# Antibody design against a four helix bundle protein

The target was a four helix bundle protein from Alphaproteobacteria: MTLAESCYAFTKPFPREEMFGLTSQIRRAAASVAANIAEGHGRESTVSFVHFLRIAQGSLKELETHLLPSGRVGLTQPEPLNAIVKRCESVGRQLRALIRSLQRRVEIEKGSR

The starting antibody Fv, numbered sequentially along each chain, was: VH: QVQLVQSGAEVKKPGSSVKVSCKASGGTSNNYFVSWVRQAPGQGLEWMGWIDTFDGETNYAQKFQGRVIITADESSNTAYMELNSLKSEDTAVYYCAKIYHSKYSLSTGGYYAFLDIWGQGTMVTVSS VL: DIVLTQTPLSLPVSLGDQASISCRSSQSLVFRYGGTFLHWYLQKPGQSPKLLIYKISNRASGVPDRFSGSGSGTDFTLKISRVEAEDLGVYFCSQLSRDAEFTFGAGTKLELK

In silico complex, binder last:
Amino acid sequence: MTLAESCYAFTKPFPREEMFGLTSQIRRAAASVAANIAEGHGRESTVSFVHFLRIAQGSLKELETHLLPSGRVGLTQPEPLNAIVKRCESVGRQLRALIRSLQRRVEIEKGSR
Amino acid sequence: QVQLVQSGAEVKKPGSSVKVSCKASGGTSNNYFVSWVRQAPGQGLEWMGWIDTFDGETNYAQKFQGRVIITADESSNTAYMELNSLKSEDTAVYYCAKIYHSKYSLSTGGYYAFLDIWGQGTMVTVSS
Amino acid sequence: DIVLTQTPLSLPVSLGDQASISCRSSQSLVFRYGGTFLHWYLQKPGQSPKLLIYKISNRASGVPDRFSGSGSGTDFTLKISRVEAEDLGVYFCSQLSRDAEFTFGAGTKLELK
Repeated sequence: MTLAESCYAFTKPFPREEMFGLTSQIRRAAASVAANIAEGHGRESTVSFVHFLRIAQGSLKELETHLLPSGRVGLTQPEPLNAIVKRCESVGRQLRALIRSLQRRVEIEKGSR
Repeated sequence: QVQLVQSGAEVKKPGSSVKVSCKASGGTSNNYFVSWVRQAPGQGLEWMGWIDTFDGETNYAQKFQGRVIITADESSNTAYMELNSLKSEDTAVYYCAKIYHSKYSLSTGGYYAFLDIWGQGTMVTVSS
Repeated sequence: DIVLTQTPLSLPVSLGDQASISCRSSQSLVFRYGGTFLHWYLQKPGQSPKLLIYKISNRASGVPDRFSGSGSGTDFTLKISRVEAEDLGVYFCSQLSRDAEFTFGAGTKLELK
């Protein structure tokens, strides 16, 4: 299950008064992570790919910012929240590792002249 | 600056249907909520429903439940409102409006939301 | 099922007068986090409505400081300190319910005597 799919399931039981609040903001931030990774992957330039991966990192931070209040205000149980937070942490580590690998590739290409 | 441009005026017979379009332009992201509001001649504003253009989720006013269908086409940045089984009292100007919502913050009371940008309105006249 | 009752329905004024418009809700408009989603719109003759004041007392962009909003719970007021010709039209209060539904008062027509 993708991060975006997990966040839809996570917010599905939220009360209607959160529709313009945490529900929509969690769902949109999660989808933005996936969209920016996909956009970057479709680019021919490594520099451009890194750019979109950094935008995805920003969206992931925004998502985490919305997830924490969900627990504090009692919209969710700790177990579903912890599962989503762990998934965000895993995606964050994967993004950082990929960016570092791509940046080493850019530096090697400059140095091979 | 986002603008909402609606389809032109329509004249309909009782029992028929109308579908009004609302095209968004001037923005880079089109993931937003669109609300529909109508105003009968000389009367106030009446909320009909909204759609989340991101995933197609809708919310309808109880008065219109079963007669209104709100949809969105992401490829054309256009939302639609279809009202079925028209009656003379459905004669009104129909507005679309974009819902603004703030970022969520517990320190500011969660969030707030209002109807930010309005279309120009579409007159629908229902007469025999 | 929140009803907003506006008084008066018609408010004849002379230019330069102070004007006061009341909006009373059938239920408290305070959300569980202390937020209140009471707004005011102005519809000038032949135009679409435009946001005037949001969240009780915050003026929308470009709205002059002669407009002020106040209130809490169920009772809300819009004041115009010095009416100008451009202020004529119909004023609507509006709220967002806990069910994520918008409602409007019947409107107050501000017009010249």

All structures and binding effects described here were inferred by computation, not observed.

## The charged rim

Design 1 changed heavy aspartate 55 to methionine and heavy lysine 103 to threonine. Following these mutations, the antibody was predicted to bind about as tightly as the starting design, which remained the reference, the best design so far and the base for the next. Heavy Met55 still touched target Tyr8 but lost the salt bridge to Arg27, while heavy Thr103 gave up the bridge to target Glu62. Either these bridges mattered little, or new light-chain contacts with target Glu17 compensated.

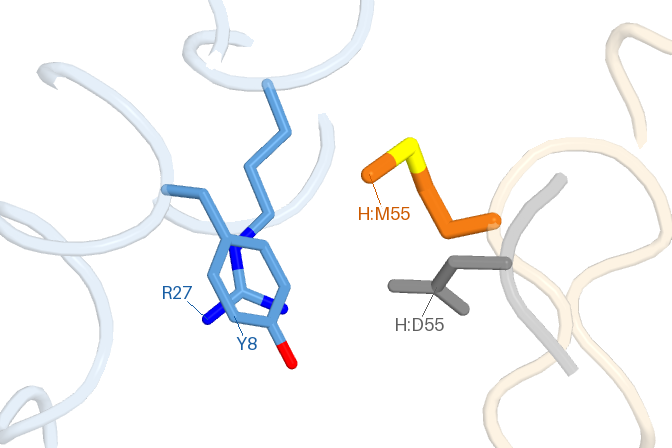
Heavy aspartate 55 (gray) to methionine (orange), with target Tyr8 and Arg27 in blue. Here and below, any dashes link polar atoms that lie close in one sampled model; a bond that most other predictions lack is treated as absent in the text.

## Around the target's Glu17 and Phe20

Design 2 changed heavy alanine 113 to leucine. The predicted effect on binding, judged against the reference, was a large reduction. The alanine's methyl group had rested against target Phe20, and the mutant could not be placed reliably on the target. There was probably no room for leucine.

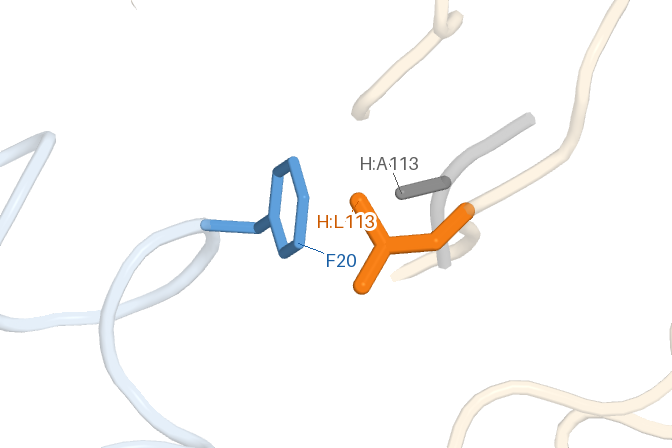
Heavy alanine 113 to leucine, with target Phe20.

Design 3 changed light phenylalanine 31 to asparagine. Our calculations indicated that this favored complex formation, and it became the reference. The phenylalanine had only grazed target Glu17, and asparagine made no lasting contact. Elsewhere, heavy Tyr111 and light Tyr33 gained packing against target Glu18, although some heavy-chain contacts disappeared. Removing a bulky, little-used ring may have let its neighbors settle.

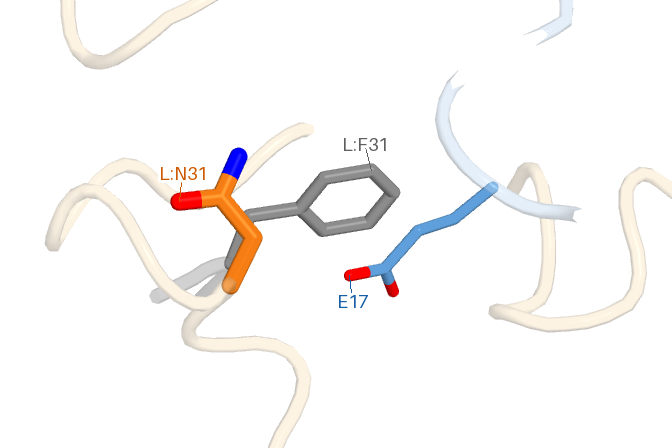
Light phenylalanine 31 to asparagine, with target Glu17.

## Between the target's Phe20 and Arg28

Design 4 changed heavy phenylalanine 33 to histidine. With this mutation, affinity was expected to fall far below that of the reference. Phenylalanine had lain against target Phe20 and Ser24. Histidine kept the Phe20 contact and hydrogen-bonded to target Arg28, but lost Ser24. The new bond apparently could not replace a larger, nonpolar ring.

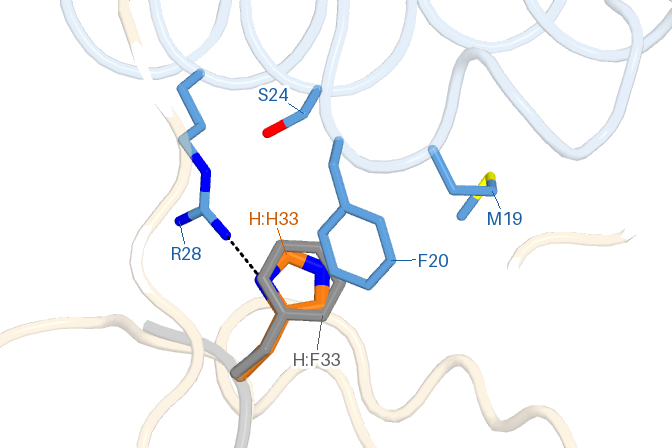
Heavy phenylalanine 33 to histidine, with target Phe20, Ser24 and Arg28.

Design 5 changed heavy asparagine 31 to arginine and heavy phenylalanine 33 to isoleucine. Following these mutations, the antibody was predicted to bind much less tightly than the reference. Heavy position 31 only brushed target Arg28 either way, while heavy Ile33 reached target Phe20 but not Ser24. Losing the flat ring was a plausible cause, though positive charge near Arg28 could also have contributed.

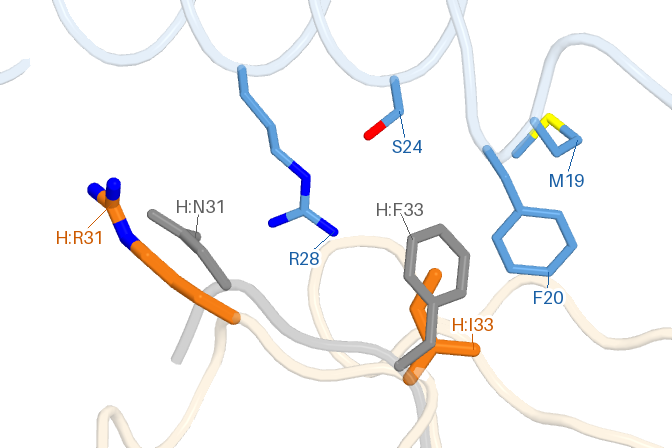
Heavy phenylalanine 33 to isoleucine and heavy asparagine 31 to arginine, with target Phe20, Ser24 and Arg28.

Design 6 changed heavy histidine 101 to tyrosine. The computed effect on binding was roughly neutral, so the reference stood. Tyrosine still packed against target Phe20 but lost histidine's hydrogen bond to that residue's backbone. It instead touched target Gln25 and bonded to Arg28, apparently an even trade.

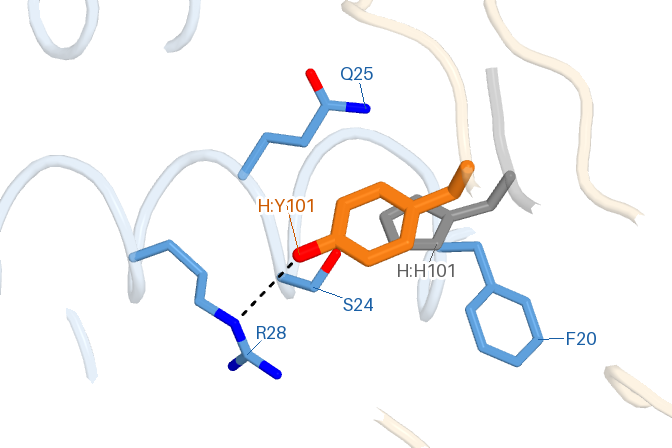
Heavy histidine 101 to tyrosine, with target Phe20, Gln25 and Arg28.

Design 7 changed heavy tyrosine 32 to arginine. Our calculations indicated that this disfavored complex formation relative to the reference. Neither side chain did more than skim target Arg28. However, Arg28 lost its salt bridge with heavy Asp52 and its packing with heavy Phe54, and now lay near heavy Lys103. The added positive charge may have disturbed its surroundings.

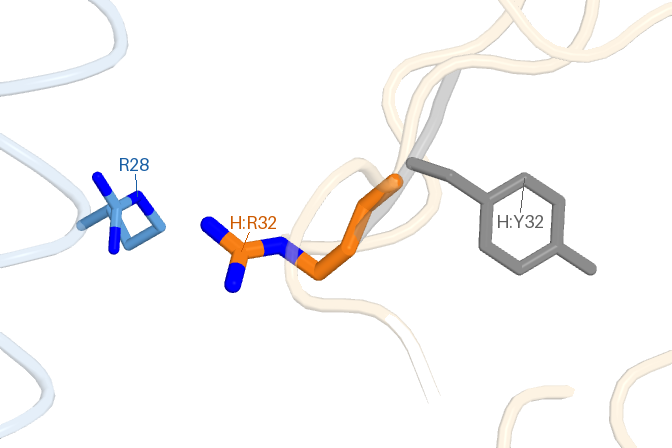
Heavy tyrosine 32 to arginine, with target Arg28.

Design 8 changed heavy phenylalanine 33 to leucine, heavy glutamate 57 to aspartate and light arginine 32 to serine. With these mutations, affinity was expected to drop sharply from the reference. Previously, heavy Phe33 had contacted target Phe20 and Ser24, while heavy Glu57 and light Arg32 had formed salt bridges with target Arg16 and Glu17, respectively. No dependable model of the complex emerged, and no single mutation could be blamed.

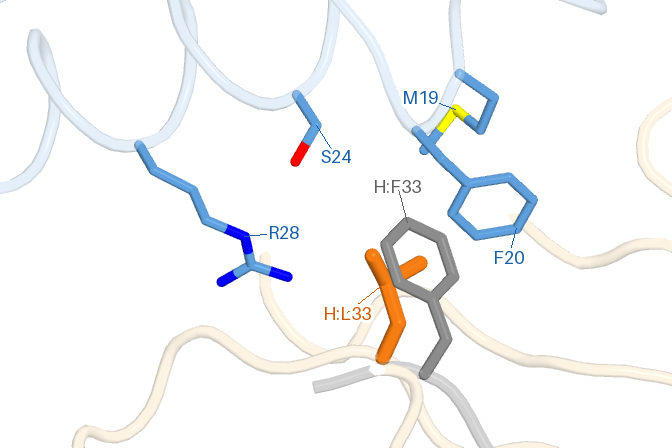
Heavy phenylalanine 33 to leucine, with target Phe20, Ser24 and Arg28.

Design 9 changed heavy histidine 101 to glutamine and light phenylalanine 37 to methionine. Following these mutations, the antibody was predicted to bind more tightly than the reference, and both were carried forward. Heavy Gln101 preserved the packing and backbone hydrogen bond at target Phe20 while adding bonds to Ser24 and Arg28. Its flexible amide, both donor and acceptor, seemed well suited to this polar patch. Light position 37 made no persistent contact before or after, but an indirect contribution remained possible.

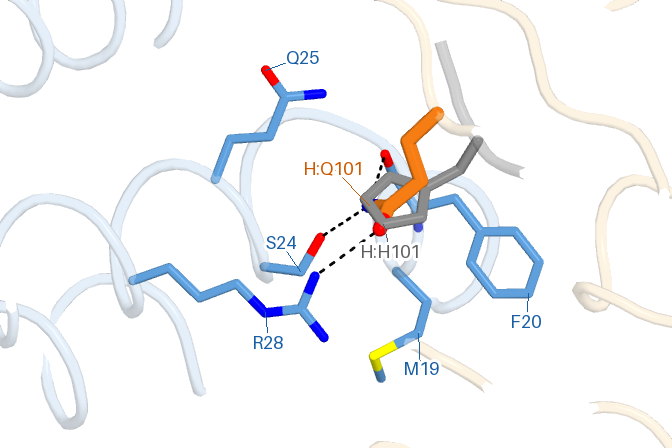
Heavy histidine 101 to glutamine, with target Phe20, Ser24 and Arg28.

## The target's Arg16, Glu17 and nearby loop

Design 10 changed heavy tyrosine 104 to asparagine, light arginine 32 to tyrosine and light arginine 98 to leucine. The predicted effect on binding, judged against the new reference, was a reduction. Heavy Asn104 still touched target Leu22 but lost Pro69 and the backbone hydrogen bond to Gln25. Light Tyr32 kept its hydrogen bonds while shifting its packing from target Glu17 and Leu75 to Val73, and light Leu98 lost the salt bridge to target Glu17. Any of these changes could have mattered.

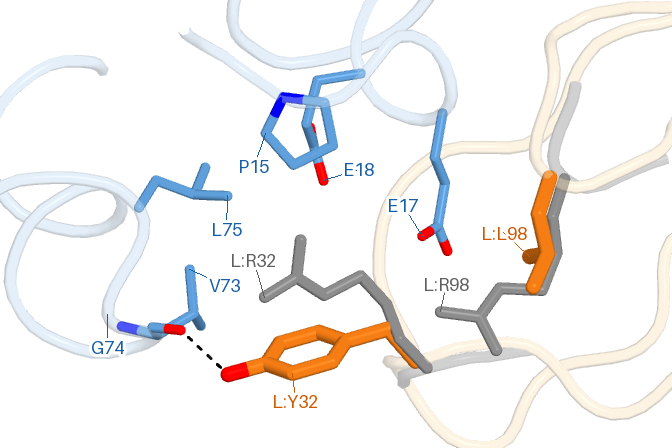
Light arginine 32 to tyrosine and light arginine 98 to leucine, with target Glu17, Val73 and Leu75.

Design 11 changed heavy asparagine 59 to tyrosine, light arginine 32 to serine and light threonine 36 to isoleucine. Our calculations indicated that the combination favored complex formation, and it became the reference. Heavy Tyr59 replaced a hydrogen bond to target Arg16 with packing, a common arrangement between aromatic rings and arginine. Light Ser32 no longer reached target Val73 or Leu75, but kept the backbone bond to Glu17 and added a side-chain bond. Light Ile36, like the threonine, made no stable contact. The individual contributions remained unresolved.

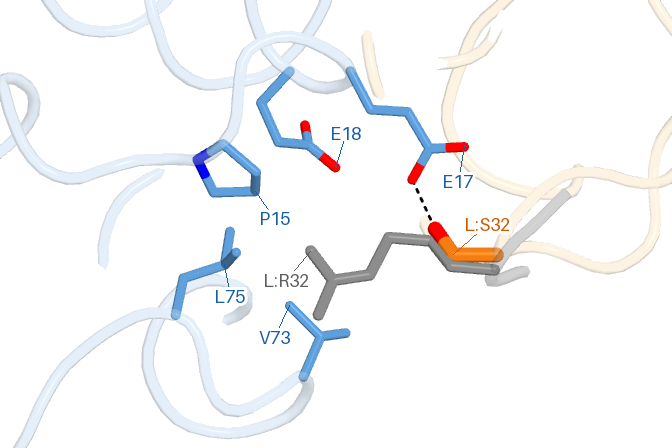
Light arginine 32 to serine, with target Glu17, Val73 and Leu75.

Design 12 returned heavy tyrosine 59 to asparagine, heavy glutamine 101 to histidine and light serine 32 to arginine. With these reversions, affinity was expected to decrease greatly from the reference. Heavy Asn59 scarcely reached target Arg16, and heavy His101 lacked the bonds to target Ser24 and Arg28. Light Ala100 and Phe102 also lost contact with target Phe20. A salt bridge from light Arg32 to target Glu17 apparently did not compensate.

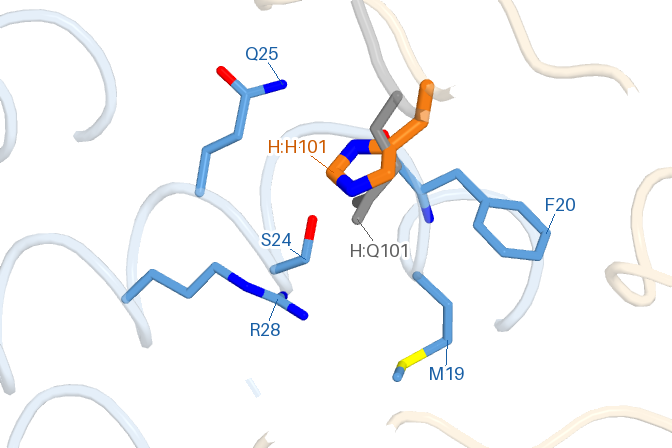
Heavy glutamine 101 to histidine, with target Phe20, Ser24 and Arg28.

Design 13 changed light arginine 98 to asparagine. Following this mutation, the antibody was predicted to bind about as tightly as the reference, which was retained. The salt bridge to target Glu17 vanished, while the packing and the bond between backbones persisted. The charge therefore seemed dispensable.

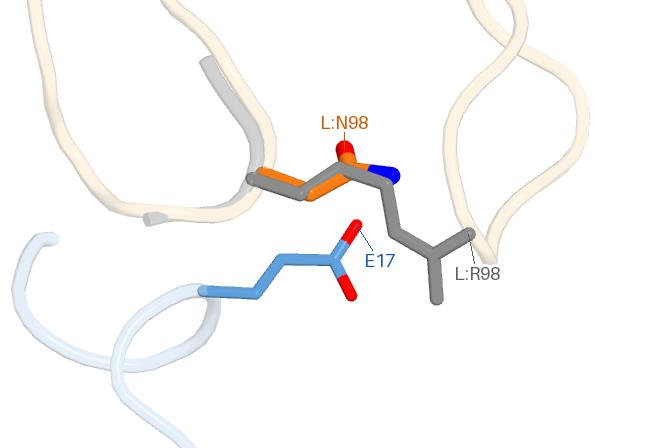
Light arginine 98 to asparagine, with target Glu17.

Design 14 changed heavy glutamate 57 to aspartate, heavy glutamine 101 to threonine and heavy tyrosine 111 to glycine. The computed effect on binding, judged against the reference, was a large reduction. Heavy Asp57 lost the salt bridge to target Arg27. Heavy Thr101 still bonded to target Arg28, but not to Ser24 or the Phe20 backbone. Heavy Gly111 lost the tyrosine's packing against target Phe20 and Gly21 and its bond to the Glu17 backbone. The shorter side chains probably lacked the necessary reach.

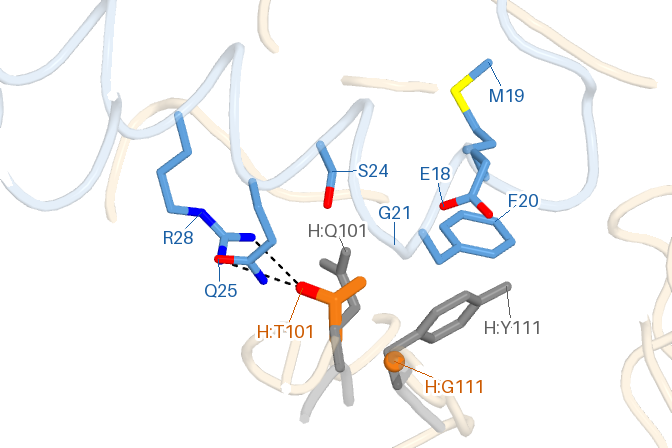
Heavy glutamine 101 to threonine and heavy tyrosine 111 to glycine, with target Phe20, Gly21, Ser24 and Arg28.

## The whole interface

Design 11 was the best overall, predicted to bind far better than the start. It carried heavy Tyr59 and Gln101 with light Asn31, Ser32, Ile36 and Met37: VH: QVQLVQSGAEVKKPGSSVKVSCKASGGTSNNYFVSWVRQAPGQGLEWMGWIDTFDGETYYAQKFQGRVIITADESSNTAYMELNSLKSEDTAVYYCAKIYQSKYSLSTGGYYAFLDIWGQGTMVTVSS VL: DIVLTQTPLSLPVSLGDQASISCRSSQSLVNSYGGIMLHWYLQKPGQSPKLLIYKISNRASGVPDRFSGSGSGTDFTLKISRVEAEDLGVYFCSQLSRDAEFTFGAGTKLELK

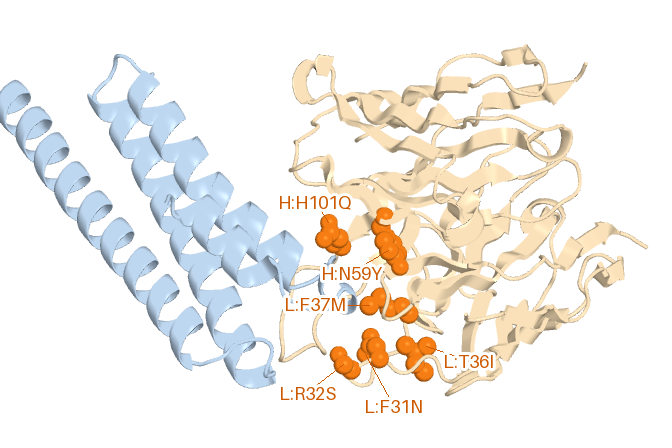
The final complex, with the target pale blue, the antibody pale orange and the mutated side chains as orange spheres.

The predictions favored a snug, largely nonpolar pocket around target Phe20, lined by heavy Phe33, Trp50, Ile99, Tyr111 and Ala113 and light Leu96, Ala100 and Phe102. Within it, they preferred phenylalanine at heavy 33 and a small side chain at heavy 113. Outside it, they preferred asparagine to phenylalanine at light 31.

On evidence from combined mutations only, they also favored heavy Gln101 linking target Phe20, Ser24 and Arg28, heavy Tyr59 against target Arg16, heavy Tyr104 across target Leu22 and Pro69, and light Ser32 bonded to target Glu17. Some salt bridges appeared expendable. The predictions argued against crowding the pocket, removing its aromatic walls or adding positive charge near target Arg28.